Side-chain changes in a nanobody designed against an HPt domain protein

The starting design is a nanobody (VHH) that lays all three of its CDR loops against helices of the target, an HPt domain-containing protein from Planctomycetota.

Target sequence: MAGLTADQRQRFSAALTRLDGDEDTLVMLAEMVTEDAPTMVAQLESEIDSGKLEDVAQTGHALKGLLSTFETGQPVSDLQPIIEAARSGDSGEVAVLFKSAQPRLRELVSEIGNLS

Starting nanobody: QVQLVETGGGLVQPGGSLRLSCTASGFLVNFGSMNWVRQAPGKGLEWLSGIRIRSGKTYYADSVKGRFTISRDNAKNTLYLQMNSLQPDDTAVYFCAKDATGPPLDIVLGGFFDYWGQGTQVTVSS

Computed backbone of the complex, before any changes:
Amino acid sequence: MAGLTADQRQRFSAALTRLDGDEDTLVMLAEMVTEDAPTMVAQLESEIDSGKLEDVAQTGHALKGLLSTFETGQPVSDLQPIIEAARSGDSGEVAVLFKSAQPRLRELVSEIGNLS
Amino acid sequence: QVQLVETGGGLVQPGGSLRLSCTASGFLVNFGSMNWVRQAPGKGLEWLSGIRIRSGKTYYADSVKGRFTISRDNAKNTLYLQMNSLQPDDTAVYFCAKDATGPPLDIVLGGFFDYWGQGTQVTVSS
């Protein structure tokens, strides 16, 4: 099977460095993320729409942890303000912040999915 | 609160087999994996195997592929590790571990898990 492209290696170079360049392991981890991440994003959206702010904080924290394997900056870092707004009870701010972050989160999940 | 309890450790001769169990109780997040990790005397943690909660897919470290088999009984909320062809350098404390969020950054390094059991000793010796 074809290996990672040069662009993919550069995009996820920090993760590869932590794995001592082990691309097979990176692909294995990507499969795990891709299995769970779309469902977590959908769950987060549903919880935001339903105003279940304690659940939003929990799901947001889990999603941030899951994606942090591959990216620690935006859009993953955008999950923290969402978590904090949910913990503060600010459902309006949660909705605004999630709407802003959601397209880039979906793009990141797709980029990770292309690794496997 | 989530609790993980390992059982089934003991003394076994080289070439022998042993099956470890890990019973989970409390709330478990429906994402991520259940894992086996070991620590040999004077050494760091070594991730051995994991099973994904949602898909049931299994993963193994190269050091144990073909000798160890991970499995799960969902009805009993119990994780198993079947260990065959055991050798003295398999001597270690074996831990059941759960990540809450998916693959931890250090899954291959045996590192960062949200929940750990107390461990069960496996000793392979004549």

Numbering runs sequentially along each chain, with no antibody scheme. In CDR1, F31 rests against the target around M40. CDR2 turns R52, R54 and K57 toward the target's acidic E31, E35 and D36, and sets Y59 on target M28 and M32. In CDR3, T101 meets target A62 and G65, P103 meets target L29, and L105 lies against target R18 and T69.

All structures and effects on binding here are computed, and none has been measured. Each mutant is made from and compared with the working design, the best one so far.

What does I107G do to the nanobody? It strips the side chain from a CDR3 isoleucine that has no lasting contact with the target.

Prediction: The mutant is a poorer predicted binder. Glycine makes no steady contact either, and the nanobody shifts on the target, perhaps because the loop becomes more flexible.

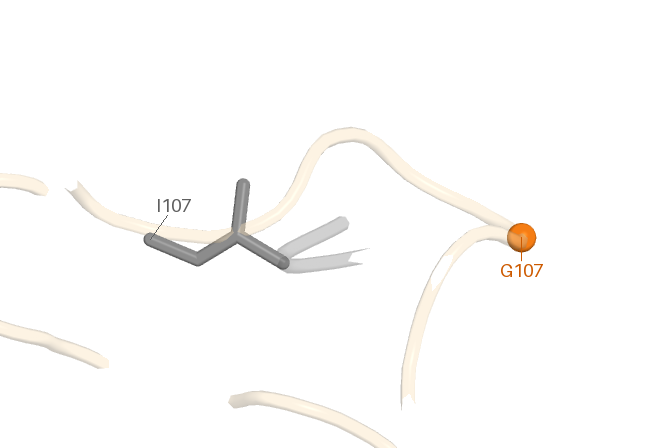
I107G, with the old binder laid onto the new pose, the old side chain gray and the new residue orange; target residues, blue in close-ups, are too distant to draw here. Throughout, dashed lines are the polar contacts of just the one model drawn; some don't hold up in repeat predictions, and the text doesn't count them.

Y59 in CDR2 lies on target M28 and M32. How does Y59D fare?

Prediction: The modelled interaction gets much weaker, and no reliable pose emerges. A short, charged aspartate is probably a poor substitute for an aromatic ring against nonpolar methionines.

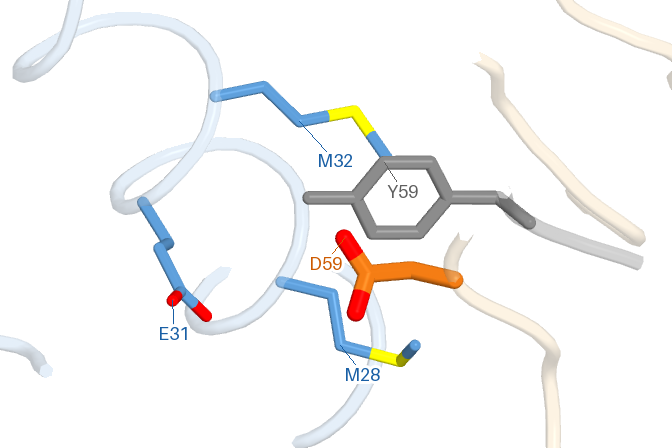
Y59D beside target M28, E31 and M32.

R52 in CDR2 forms salt bridges with target E35 and D36, leans on M32 and E35, and hydrogen-bonds to the M32 backbone. What follows from R52Y?

Prediction: The predicted effect is strongly negative. The nanobody cannot be placed with confidence, plausibly because a bulky, neutral ring cannot replace arginine's pairing with the acids.

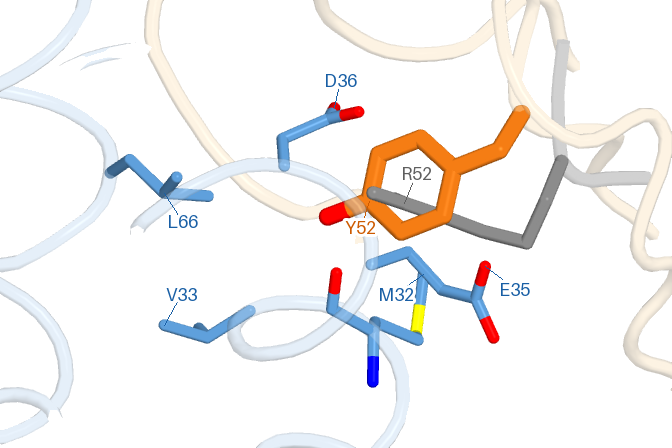
R52Y with target M32, V33, E35, D36 and L66.

What about R52K, which puts a different positive side chain in place of the arginine facing target M32, E35 and D36?

Prediction: This is a far poorer predicted binder, again without a dependable pose. Charge alone appears insufficient. Both lysine and tyrosine lack arginine's flat guanidinium group, which can donate hydrogen bonds in several directions and may be what this site needs.

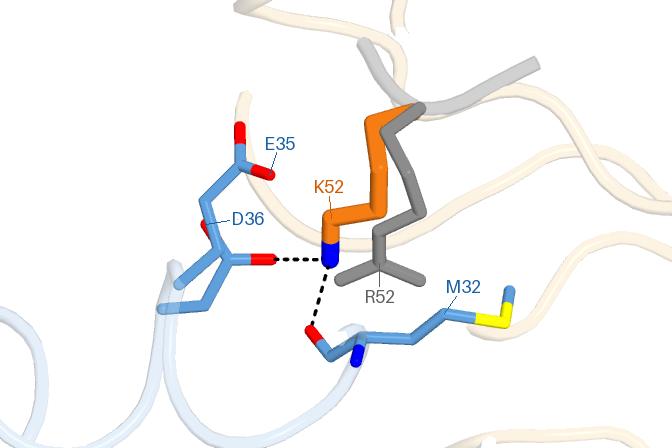
R52K with target M32, E35 and D36.

In CDR1, F31 touches target D36, T39, M40 and Q43. What is the effect of F31L?

Prediction: The modelled interaction gets weaker. Leucine keeps only target M40, so it seems to give up the ring's reach without supplying anything in return.

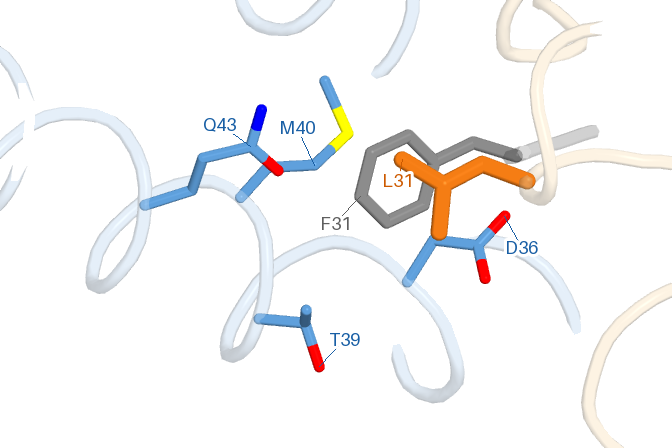
F31L with target D36, T39, M40 and Q43.

A100 in CDR3 only grazes target A62. What happens with the larger side chain of A100I?

Prediction: Predicted binding is about the same, and alanine stays. Isoleucine just brushes target H61 and A62, while the neighbouring binder T101 gains a backbone hydrogen bond with target L66 and loses its contact with A62. These changes may cancel out.

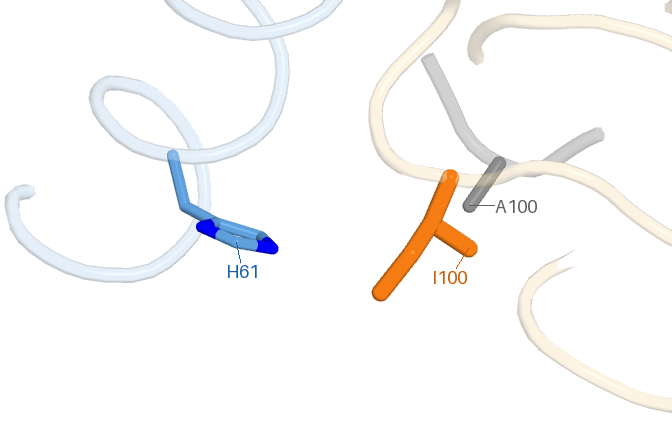
A100I near target H61.

K57 in CDR2 makes a salt bridge with target E31. How does K57N compare?

Prediction: The mutant is a better predicted binder and becomes the working design. Asparagine sits against target E35 and hydrogen-bonds to it. Elsewhere, binder W47 meets target M28, binder P103 meets target S68, and the binder's L105 backbone bonds to target T69. Binder F31 and G32 lose their contacts with target D36, and R52 its salt bridge to target E35. The benefit may come from this wider resettling as much as from the asparagine's own bond.

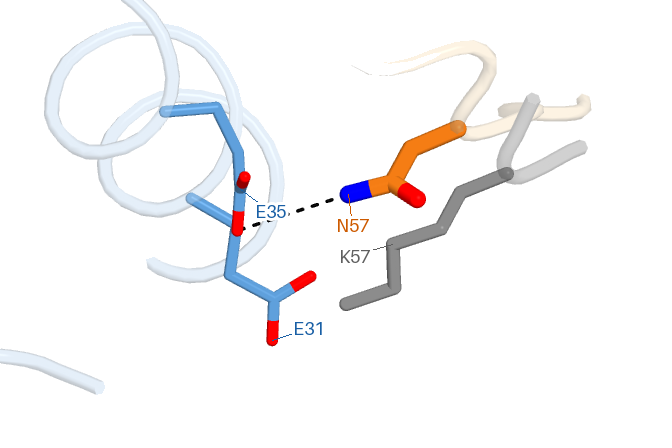
K57N with target E31 and E35.

What does D106G do, given that this CDR3 aspartate forms a salt bridge with target R18?

Prediction: The predicted effect is negative. Glycine has no stable contact, and binder T101 comes off target A62. Binder F31 regains target D36, and binder S55 and Y59 hydrogen-bond to target E35, but these apparently do not repay the lost charge pair or a looser loop.

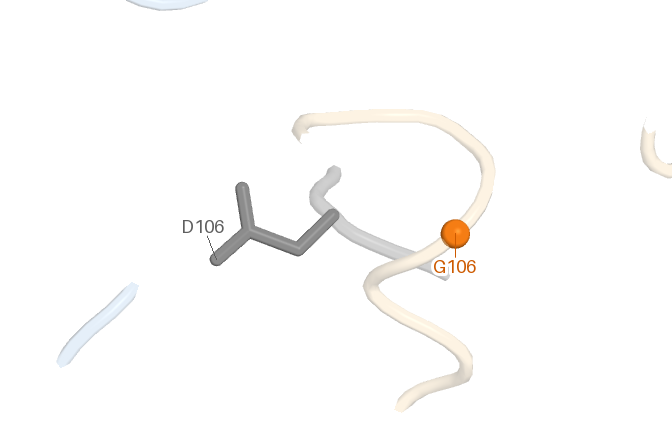
D106G, with the old binder laid onto the new pose and no target residue near enough to draw.

G102 in CDR3 skims target G65. What comes of adding a ring with G102Y?

Prediction: The result is a poorer predicted binder. Tyrosine still only skims target G65, while binder S55 and Y59 gain hydrogen bonds to target E35. The contacts do not explain the decline, though the loop may need glycine's backbone freedom.

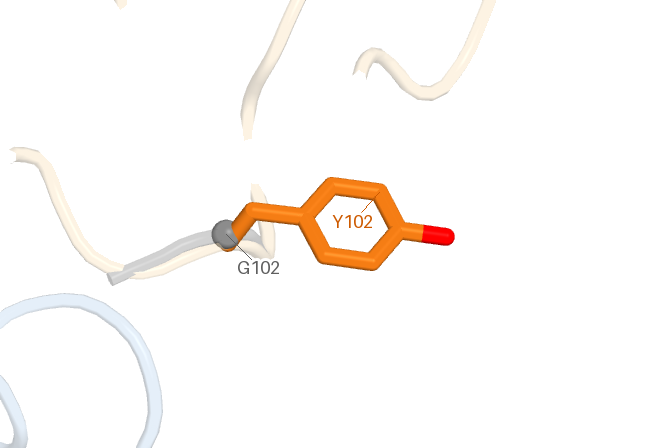
G102Y, with no target residue close enough to show.

T101 in CDR3 now rests on target H61 and A62. How does T101I, which makes it larger and nonpolar, turn out?

Prediction: The modelled interaction gets far weaker. Isoleucine touches the same residues and binder S55 and Y59 bond to target E35, but binder P104 loses target L29. Threonine's size or hydroxyl may help seat the loop, although the contacts hardly account for so large a drop.

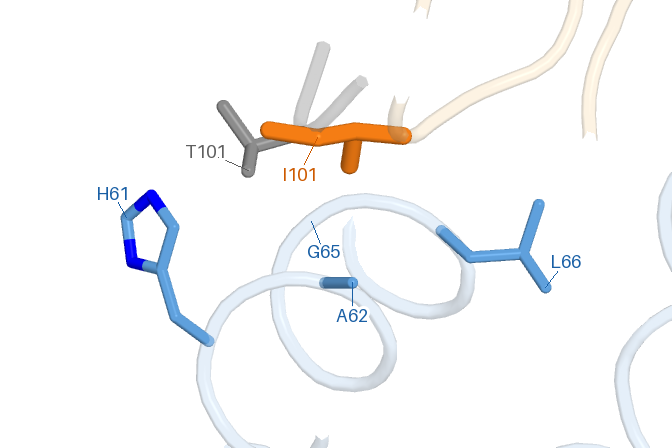
T101I with target H61, A62, G65 and L66.

In the working design, R54 of CDR2 leans on target T39. What does R54Y change?

Prediction: The predicted effect is roughly neutral, so arginine is kept. Tyrosine retains target T39 and adds a hydrogen bond to Q43, which suggests that a positive charge is dispensable here.

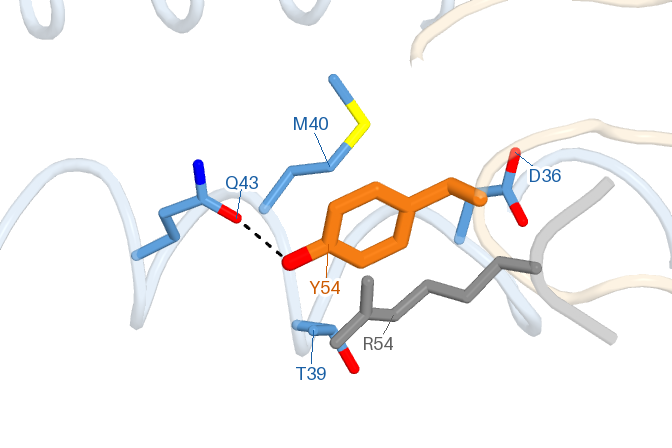
R54Y with target D36, T39, M40 and Q43.

F112, late in CDR3, has no persistent contact with the target. What is the outcome of F112P?

Prediction: The mutant is a far better predicted binder, and the working design becomes K57N+F112P. Proline makes no steady contact either, and binder R52, R54 and P103 lose packing against target M32, T39 and S68, respectively. Contacts therefore do not explain the gain. Proline restricts the backbone and might hold CDR3 in a suitable shape.

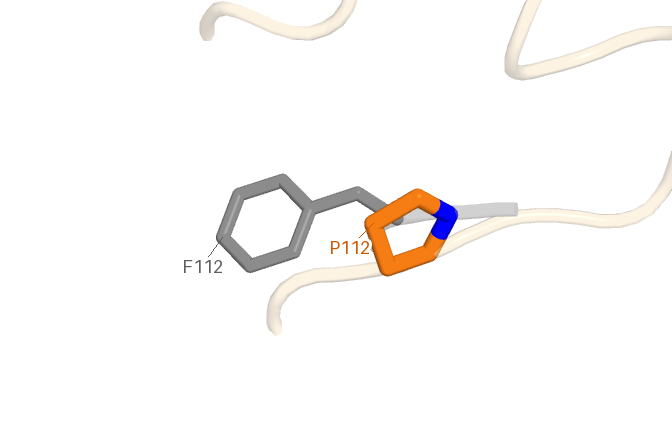
F112P, with no target residue within drawing distance.

L105 in CDR3 nestles among target A15, R18, L19, L29 and T69, with its backbone hydrogen-bonded to T69. How does L105E fare?

Prediction: The predicted effect is large and negative, and no trustworthy pose is found. Although target R18 offers an opposite charge, the pocket is mostly nonpolar, and burying a carboxylate there is probably costly.

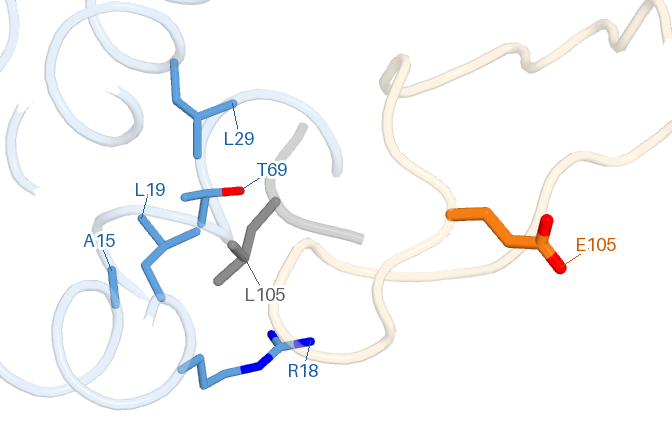
L105E laid onto the earlier design's pose, with target A15, R18, L19, L29 and T69.

L109 in CDR3 makes only glancing contact with target R18. What does L109V bring?

Prediction: The modelled interaction gets much weaker. Valine has no steady contact, binder T101 loses target A62, and binder L105 loses target A15, although binder R52 regains target M32 and S55 bonds to target E35. Leucine may support the loop in a way the shorter, beta-branched valine cannot.

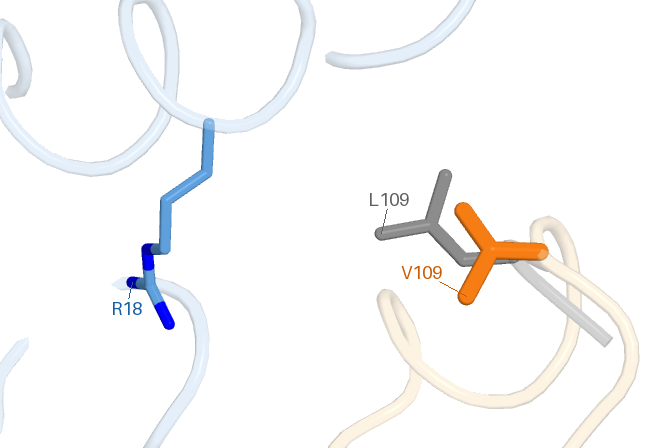
L109V near target R18.

The binder's F31 now touches target M40, Q43, Q58, T59 and A62. What happens with F31E?

Prediction: The predicted effect is positive, and F31E joins the working design. Glutamate keeps only target A62, but binder R52 regains target M32 and binder R54 settles against target D36 and M40. Removing the ring may make room for CDR2. Yet leucine also removes it and fares worse in the starting design, so glutamate's polarity or the intervening mutations probably matter too.

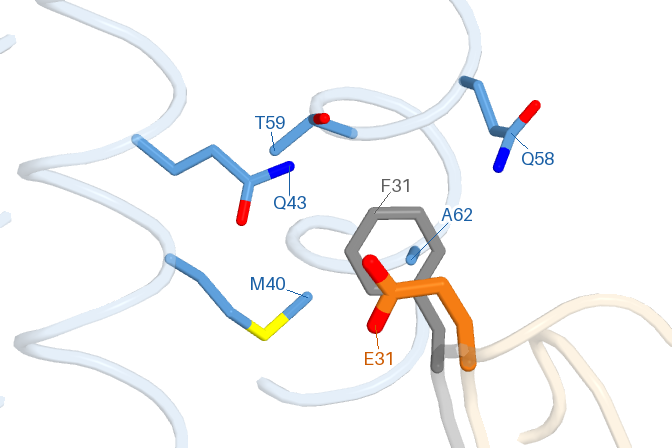
F31E with target M40, Q43, Q58, T59 and A62.

V108 in CDR3 sits against target L29. What does the extra carbon of V108I do?

Prediction: The modelled interaction is essentially unchanged, and valine stays. Isoleucine reaches target M28 as well as L29, so there seems to be room for it but little to gain.

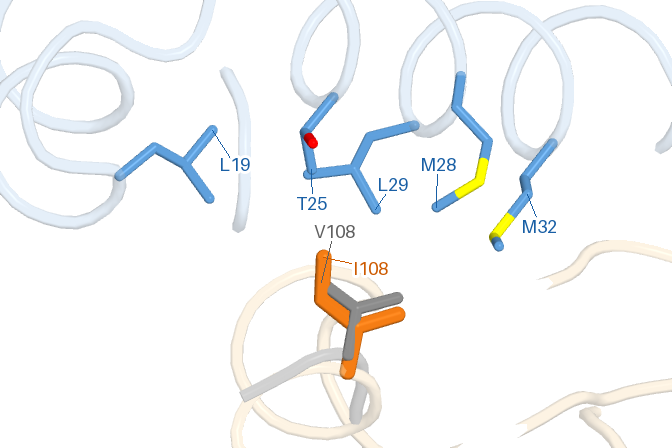
V108I with target L19, T25, M28, L29 and M32.

The best design overall is K57N+F112P+F31E, a far better predicted binder than the start, with a confidently modelled interface.

Final nanobody: QVQLVETGGGLVQPGGSLRLSCTASGFLVNEGSMNWVRQAPGKGLEWLSGIRIRSGNTYYADSVKGRFTISRDNAKNTLYLQMNSLQPDDTAVYFCAKDATGPPLDIVLGGPFDYWGQGTQVTVSS

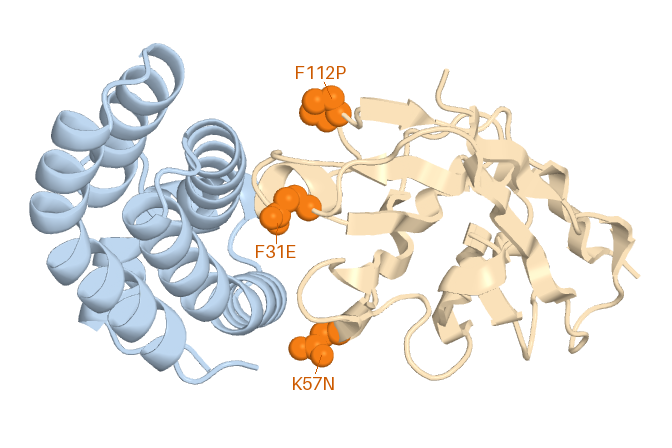
The final complex, with the target pale blue, the binder pale orange and the side chains that differ from the start as orange spheres.

For this target, the predictions favor nonpolar side chains on its nonpolar patches: an aromatic Y59 that joins framework W47 over target M28 and M32, and L105 in the pocket formed by target A15, R18, L19, L29 and T69. At the polar sites they favor binder R52 against target D36, a neutral N57 bonded to target E35, and an acidic D106 paired with target R18. Binder position 31 does best as glutamate once the other two mutations are present, while position 54 tolerates tyrosine and 108 isoleucine.

The predictions also favor particular CDR3 residues that probably shape the loop: T101 against target H61 and A62, and G102, I107, L109 and especially P112, which touch the target little or not at all. They argue against acids at binder positions 59 and 105, lysine or tyrosine at 52, leucine at 31, added bulk at 101 or 102, glycine at 106 or 107, and valine at 109.